Mutating a minibinder against the Vibrio transcriptional activator AllS

The starting design was a 91-residue minibinder that laid a helix and part of a beta sheet against AllS, an HTH-type transcriptional activator from Vibrio. Every structure and binding outcome described here was computed, and none was measured.

Target sequence, possibly a single domain of the protein: MLICPRLDTLPHDVKVETLGSISFIWVAATDHYVHKRRGVFDEEARLKYRIIAISDTAREQPPLSVNILHKQPRMTVTTMAAKCEALVDGLGIGTLPKQVADAYIEQGKLRLIDGTDTRTSELVLAWRRNKMGEAKSWCIQYLKKHWHMI

Starting binder sequence: SNYKHIDLFVPITDEDELLEFIKKLIAIFFRDGDDDDDDGIIFIHIMLLNGDDAFLDIDLKTKKATAEFYKPNGPNKTESFDEKSVSKYRN

Computed backbone of the complex, before any changes:
């Protein structure tokens, strides 16, 4: 079972359930030198800055690495808490869920990187055609209910 | 499957509500297993919309689980669970 942004192409033996949507914004520490640049934050501009990325698995296959350019310097952390700490400490740039980032921006600890867009992704649960167990079914219904209440 | 990894974004910010969610999820996994598999390990990374994390490690064979809680710049905590500690959440 995997919760990830919606994919354009799925293998024929995979089923998908949409759980909700989440928006991500590009941020860095308020005094990070990225904020001295001007213009569009394209791929070439991004390559100049270390990205802070979360490793999604201890065992393999991190789905969140889609935001990393192949030549971009990077620092990998294992938790969102550590990503927030590294961003606040000015160790790099990265994306956060808008709700998480906005709290730090209100505190003056992080700042939106000028020239970036908010990216909204659907959160989907993908699984093979195997019968879904009760725990996963309960978890899906719980998350769908609570996500709509936000 | 020998291992299962689940990533969740969870819209919970209250610690007591989060703990209730975790206990219920563990209890159902202990009761029913996962996708007709009842002797594997389920790893769940919970990411909260307040920037906190929890990591669940659920052993279906031994029916023991742990949760590790992470806060930015805060102390980390670990809690352990077994069938007795989650028994009221089986239903």

The binder's first helix set Phe21, Leu25, Ile28 and Phe29 along a target helix bearing Ala135, Trp138 and Tyr142. From the binder's first strand, Phe9 reached a hydrophobic patch formed by target Ile22, Phe24, Met80 and Trp147. Farther across the sheet, binder Gly51 and Asp53 hydrogen-bonded to the target backbone around Met80 and Ala81. Each new design was built from the best so far, the incumbent, and compared with it.

The first design had asparagine in place of Arg31, in the binder's helix, and was predicted to bind worse. The arginine had only grazed target Glu134, and the variant could not be placed with confidence. Losing a long, positive side chain near that carboxylate may have mattered, and asparagine is also a poorer helix former.

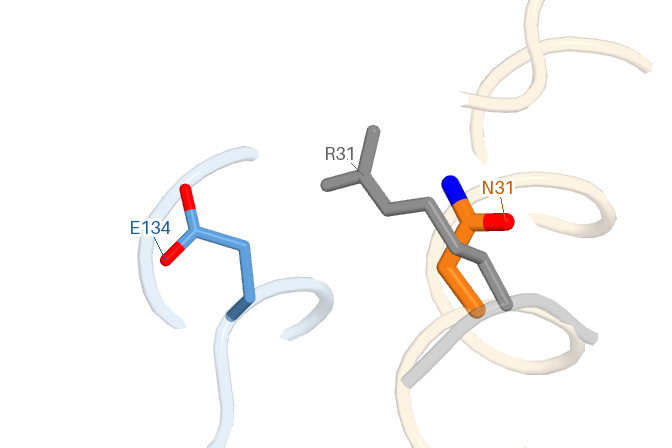
Asparagine (orange) in place of Arg31 (gray) near target Glu134 (blue), with the variant laid onto the earlier design's pose. Throughout, dashed lines are the polar contacts of just the one model drawn; only those that persist from model to model count as bonds in the text.

Lysine in place of Leu49, in a binder loop, gave what was expected to be a much weaker binder. The leucine had rested against target Gln99. No reliable pose emerged for the lysine, but a plausible inference is that this spot suits a compact nonpolar group better than a charge that needs water around it.

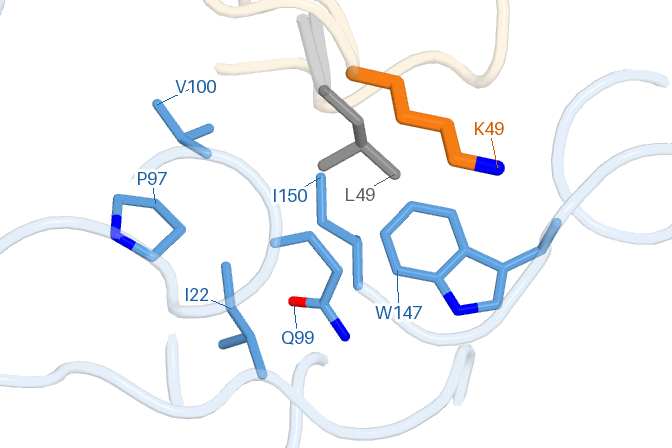
Lysine in place of Leu49, with target Ile22, Pro97, Gln99, Val100, Trp147 and Ile150.

The next design changed two neighbors in another loop, with methionine in place of Pro72 and arginine in place of Asn73. It was predicted to bind far worse. The proline had sat against target Ala81, while the asparagine had touched target Glu85 and hydrogen-bonded to it through its own backbone. The new arrangement was uncertain. Proline and asparagine both suit tight turns, so the loop may have lost its shape, although neither mutation could be blamed separately.

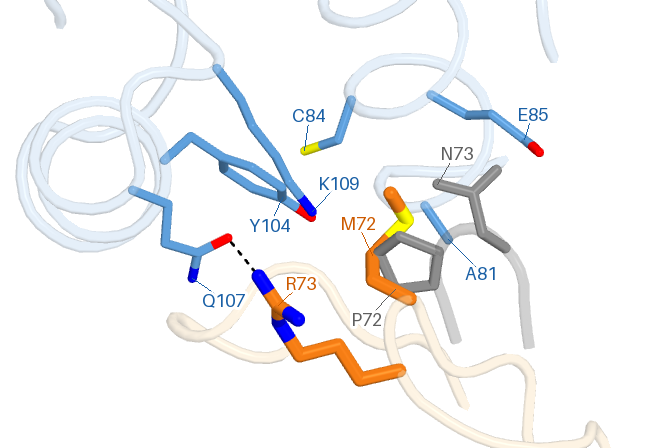
Methionine in place of Pro72 and arginine in place of Asn73, with target residues including Ala81, Cys84, Glu85 and Tyr104.

With phenylalanine in place of Lys71, in the same loop, the design was expected to be a weaker binder. The lysine had made only glancing contact with target Ala81 and Glu85, and the variant had no dependable pose. The contacts did not explain the loss, though a positive charge near Glu85 may have been useful.

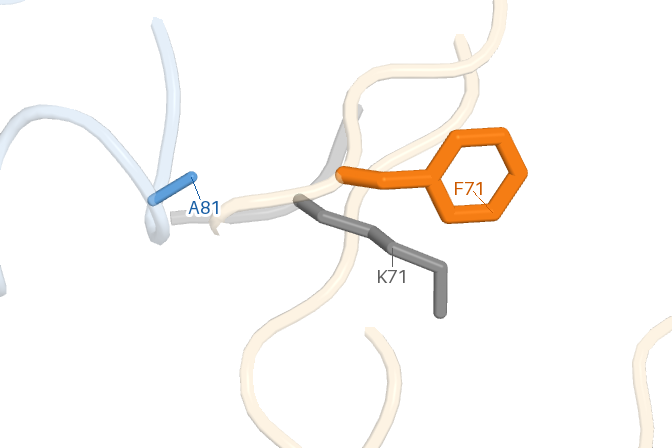
Phenylalanine in place of Lys71, beside target Ala81.

Two mutations in the binder's first strand followed, asparagine in place of Asp7 and isoleucine in place of Phe9. This design was predicted to bind much worse. Asp7 had merely brushed target Ile3, whereas Phe9 had lain against the hydrophobic patch. Isoleucine branches right next to the backbone and might have fitted there poorly, but with paired mutations and no trustworthy pose, that remained a guess.

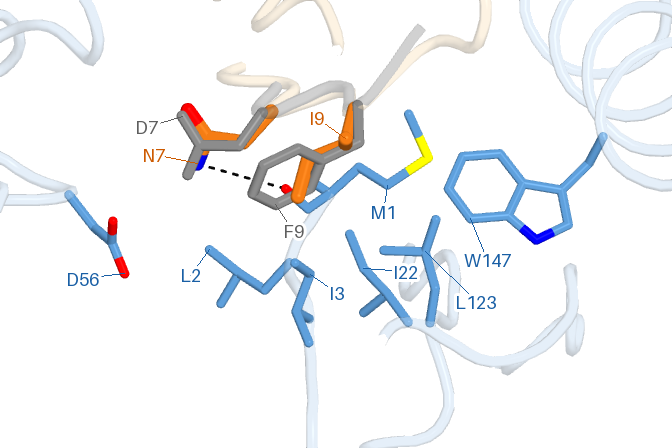
Isoleucine in place of Phe9 and asparagine in place of Asp7, with target residues including Ile3, Ile22, Asp56, Leu123 and Trp147.

A much weaker binder was expected from glutamine in place of Gly51, in the third strand. The glycine had formed a backbone-to-backbone hydrogen bond with target Ala81, and the variant found no convincing position on the target. Glycine lets main chains approach closely and tolerates unusual backbone angles, and glutamine probably interfered with one or both.

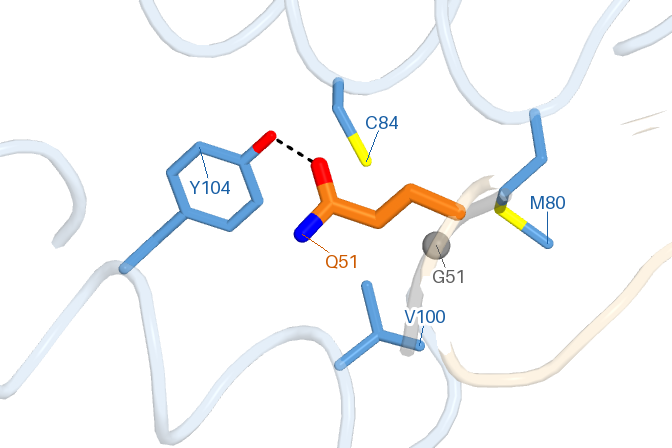
Glutamine in place of Gly51, with target Met80, Cys84, Val100 and Tyr104.

Arginine in place of His5, in the first strand, came together with valine in place of Ile28, in the helix. The design was predicted to bind worse. His5 had touched target Thr57, and Ile28 had nestled against target Glu134, Ala135 and Trp138. The variant's placement was unresolved. Valine offers less nonpolar surface than isoleucine, but the arginine could equally have been responsible.

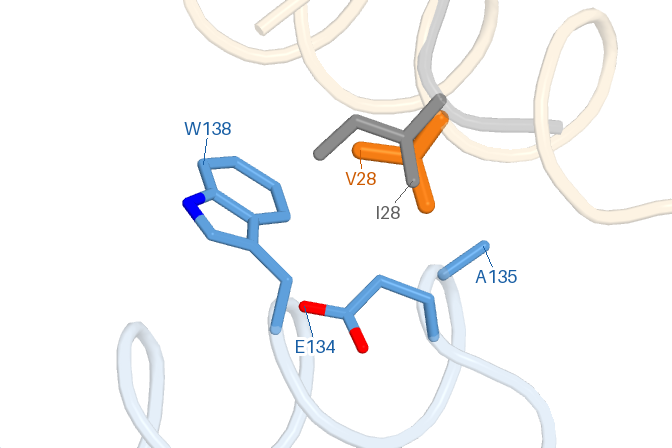
Valine in place of Ile28 with target Glu134, Ala135 and Trp138, the variant laid onto the earlier design's pose.

Leucine in place of Ile28, made alone, was predicted to bind better. The leucine kept the contacts with target Ala135 and Trp138 and gave up the one with Glu134, so the gain did not come from touching more residues. Leucine is the same size as isoleucine but branches farther from the backbone, which may have suited both the binder's helix and the face of the tryptophan. This design became the incumbent.

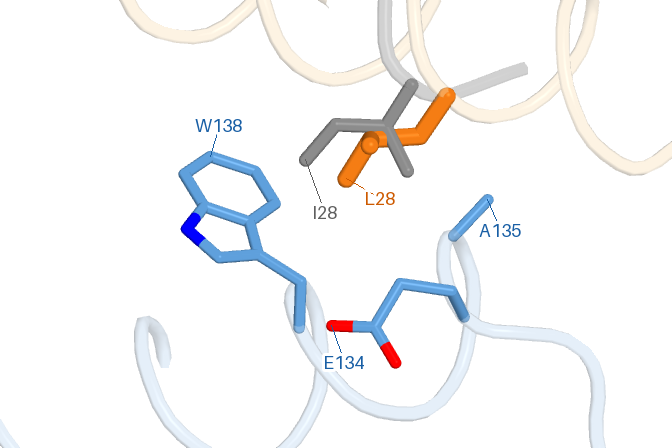
Leucine in place of Ile28, with target Glu134, Ala135 and Trp138.

The next design carried alanine in place of Ile41, in the second strand, and lysine in place of Phe55, in the third. It was expected to be a much stronger binder. Neither residue at position 41 had lasting contact with the target. Phe55 had leaned on target Thr79, whereas the lysine hydrogen-bonded to the backbone of Thr78. Elsewhere, binder Asp35 lost its hydrogen bond to target Gly133 and its packing against Lys136. An amine suits an exposed loop backbone, making the lysine the more visible explanation, but the alanine could have acted through the binder's fold. Both mutations were carried forward in the new incumbent.

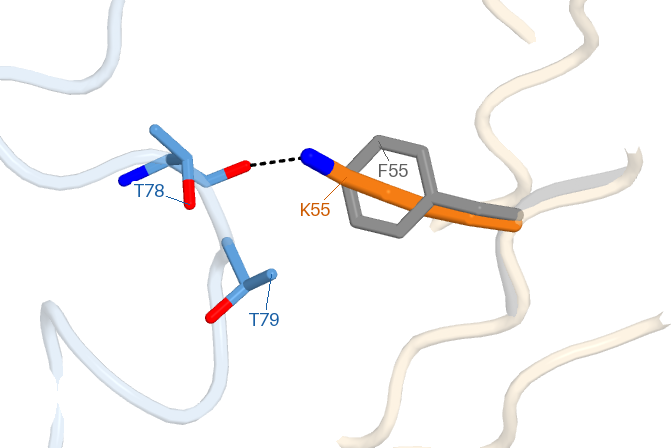
Lysine in place of Phe55, with target Thr78 and Thr79.

Asparagine in place of Ile12, in the loop after the first strand, was combined with valine in place of Lys55. The pair was predicted to bind far worse. Ile12 had lain against target Tyr142 and Lys55 had bonded to Thr78, and neither replacement kept a steady hold on the target. The binder also lost hydrogen bonds from the Phe9 backbone to Trp147 and from Glu17 to Tyr142, along with the contact of Val10 with Leu143. A new salt bridge from binder Asp7 to target Arg59 apparently did not compensate. Two separate parts of the interface had loosened, so the cost could not be assigned to one mutation.

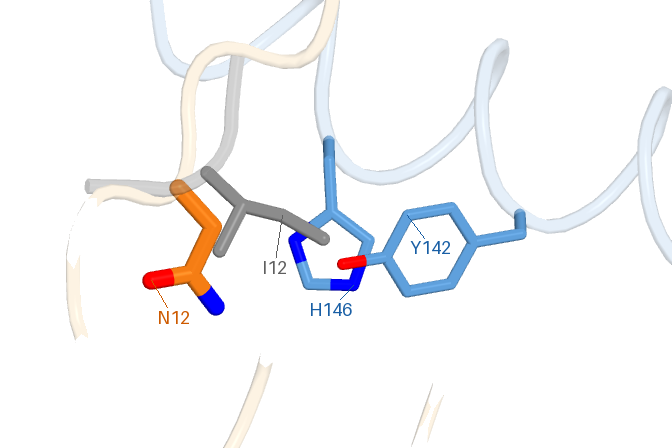
Asparagine in place of Ile12, with target Tyr142 and His146.

Lysine in place of Arg31 yielded a design expected to be a stronger binder. In the incumbent, the arginine by now formed a salt bridge with target Glu134. The lysine kept that bridge and also packed against the glutamate. Binder Leu28 gained contact with Glu134 too, and binder Lys4 no longer sat close to the like charge of target Lys136. Taken with the earlier asparagine, this suggested that position 31 benefited from a positive charge, with the slimmer lysine fitting more snugly. The design took over as incumbent.

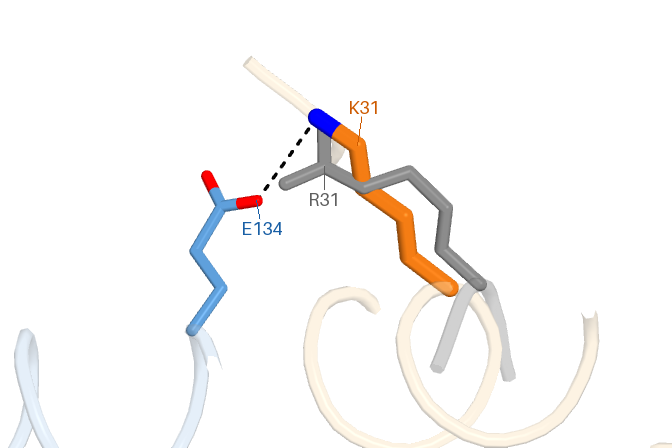
Lysine in place of Arg31, beside target Glu134.

With leucine in place of Phe9 and lysine in place of Gly74, the design was predicted to bind about as well as the incumbent. Phe9 had been touching target Ile22, Phe24, Leu64, Met80, Pro97, Leu123 and Trp147. The leucine retained only Ile22 and Trp147, including the backbone hydrogen bond to the latter. Position 74, in a loop, made no steady contact either way, while binder Asp36 gained a salt bridge with target Lys131. The full aromatic ring thus seemed dispensable in this combination, though the new bridge may have masked a cost. Neither mutation was kept.

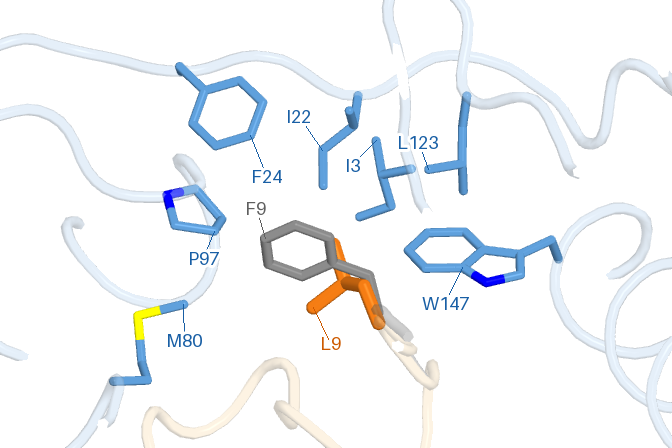
Leucine in place of Phe9, with target residues including Ile22, Phe24, Met80, Pro97, Leu123 and Trp147.

Threonine in place of Phe21 and tyrosine in place of Leu25, a helical turn apart, made what was expected to be a far weaker binder. Phe21 had spanned target Trp138, Tyr142 and Leu143, and the threonine held none of them. The tyrosine moved toward Tyr142 and Leu143, leaving the leucine's former partners, Trp138 and Cys139. Binder Phe9 also lost its hydrogen bond to Trp147, Val10 its contact with Leu143, and Pro11 its contact with His146. Rearranging large and small side chains on this face probably disturbed the neighboring strand as well.

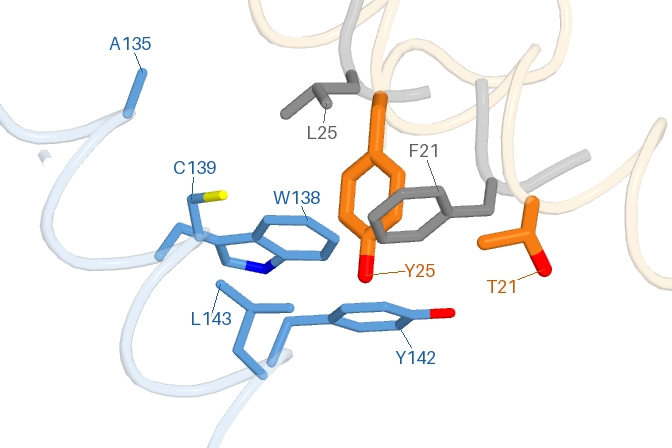
Tyrosine in place of Leu25 and threonine in place of Phe21, with target Ala135, Trp138, Cys139, Tyr142 and Leu143.

Asparagine in place of Asp7, this time alone, left predicted binding essentially unchanged. The aspartate had sat near the like charge of target Asp56. The asparagine removed that repulsion and formed backbone hydrogen bonds with target Met1 and Leu2, and binder His45 gained a hydrogen bond to Asp56. These attractive contacts brought no clear gain, so the incumbent stayed. The result pointed toward isoleucine at position 9 as the trouble in the earlier pair, although the background had changed since then.

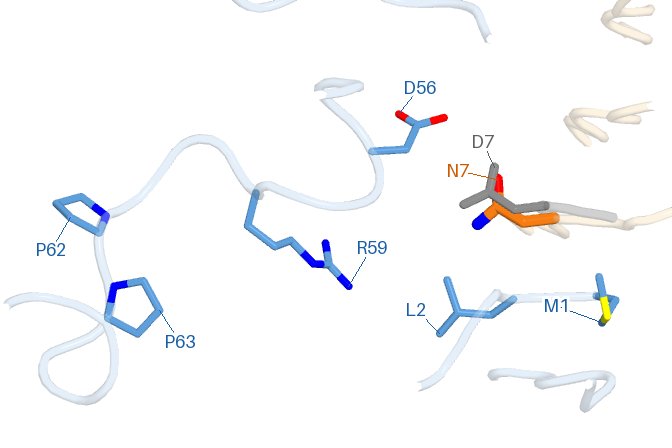
Asparagine in place of Asp7, with target residues including Met1, Leu2, Asp56 and Arg59.

A design with leucine in place of Phe29, in the helix, and phenylalanine in place of Lys55 was predicted to bind worse. The leucine met target Ala135 just as Phe29 had, though binder Leu25 lost touch with Cys139. The restored Phe55 could not replace the hydrogen bond to Thr78 and made no persistent contact. This fitted a preference for lysine at position 55, but that position was never changed alone.

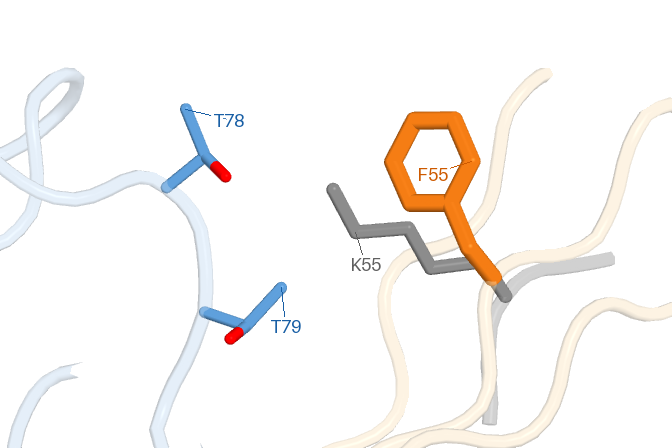
Phenylalanine in place of Lys55, with target Thr78 and Thr79.

The best design overall therefore carried leucine in place of Ile28, lysine in place of Arg31, alanine in place of Ile41 and lysine in place of Phe55. It was expected to be a much stronger binder than the starting design, and its interface was modelled with confidence.

Final binder sequence: SNYKHIDLFVPITDEDELLEFIKKLIALFFKDGDDDDDDGAIFIHIMLLNGDDAKLDIDLKTKKATAEFYKPNGPNKTESFDEKSVSKYRN

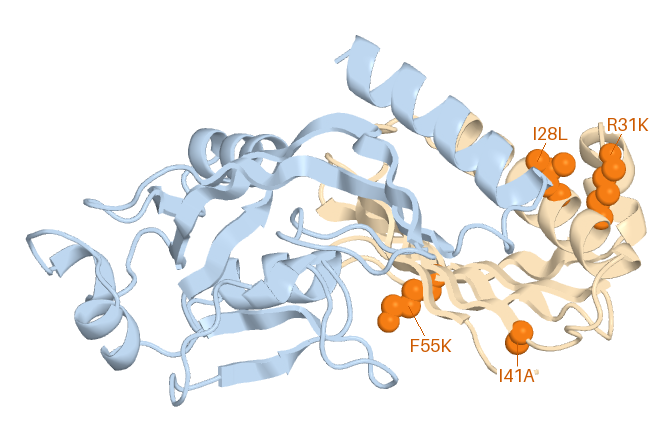
The whole final complex, with the target pale blue, the binder pale orange and the side chains that differ from the start as orange spheres.

For this target, the predictions favored a hydrophobic binder surface along the helix from Ala135 to Leu143, supplied by Ile12, Phe21, Leu25, Leu28 and Phe29, with leucine preferred over isoleucine at position 28. They favored lysine at position 31 facing target Glu134 and, less certainly, lysine at position 55, alongside Ala41, reaching the backbone of target Thr78. At position 9, phenylalanine filled the patch around target Ile22 and Trp147 and leucine appeared tolerable, while isoleucine was suspect. Across the sheet, they favored nonpolar Leu49, glycine at position 51 against target Ala81, and the original loop from Lys71 to Asn73. The changes to avoid, on these predictions, were a side chain as large as glutamine at position 51, a positive charge at 49, loss of the positive charge at 31 or 71 and, judging from paired mutations, small polar residues at 12 or 21.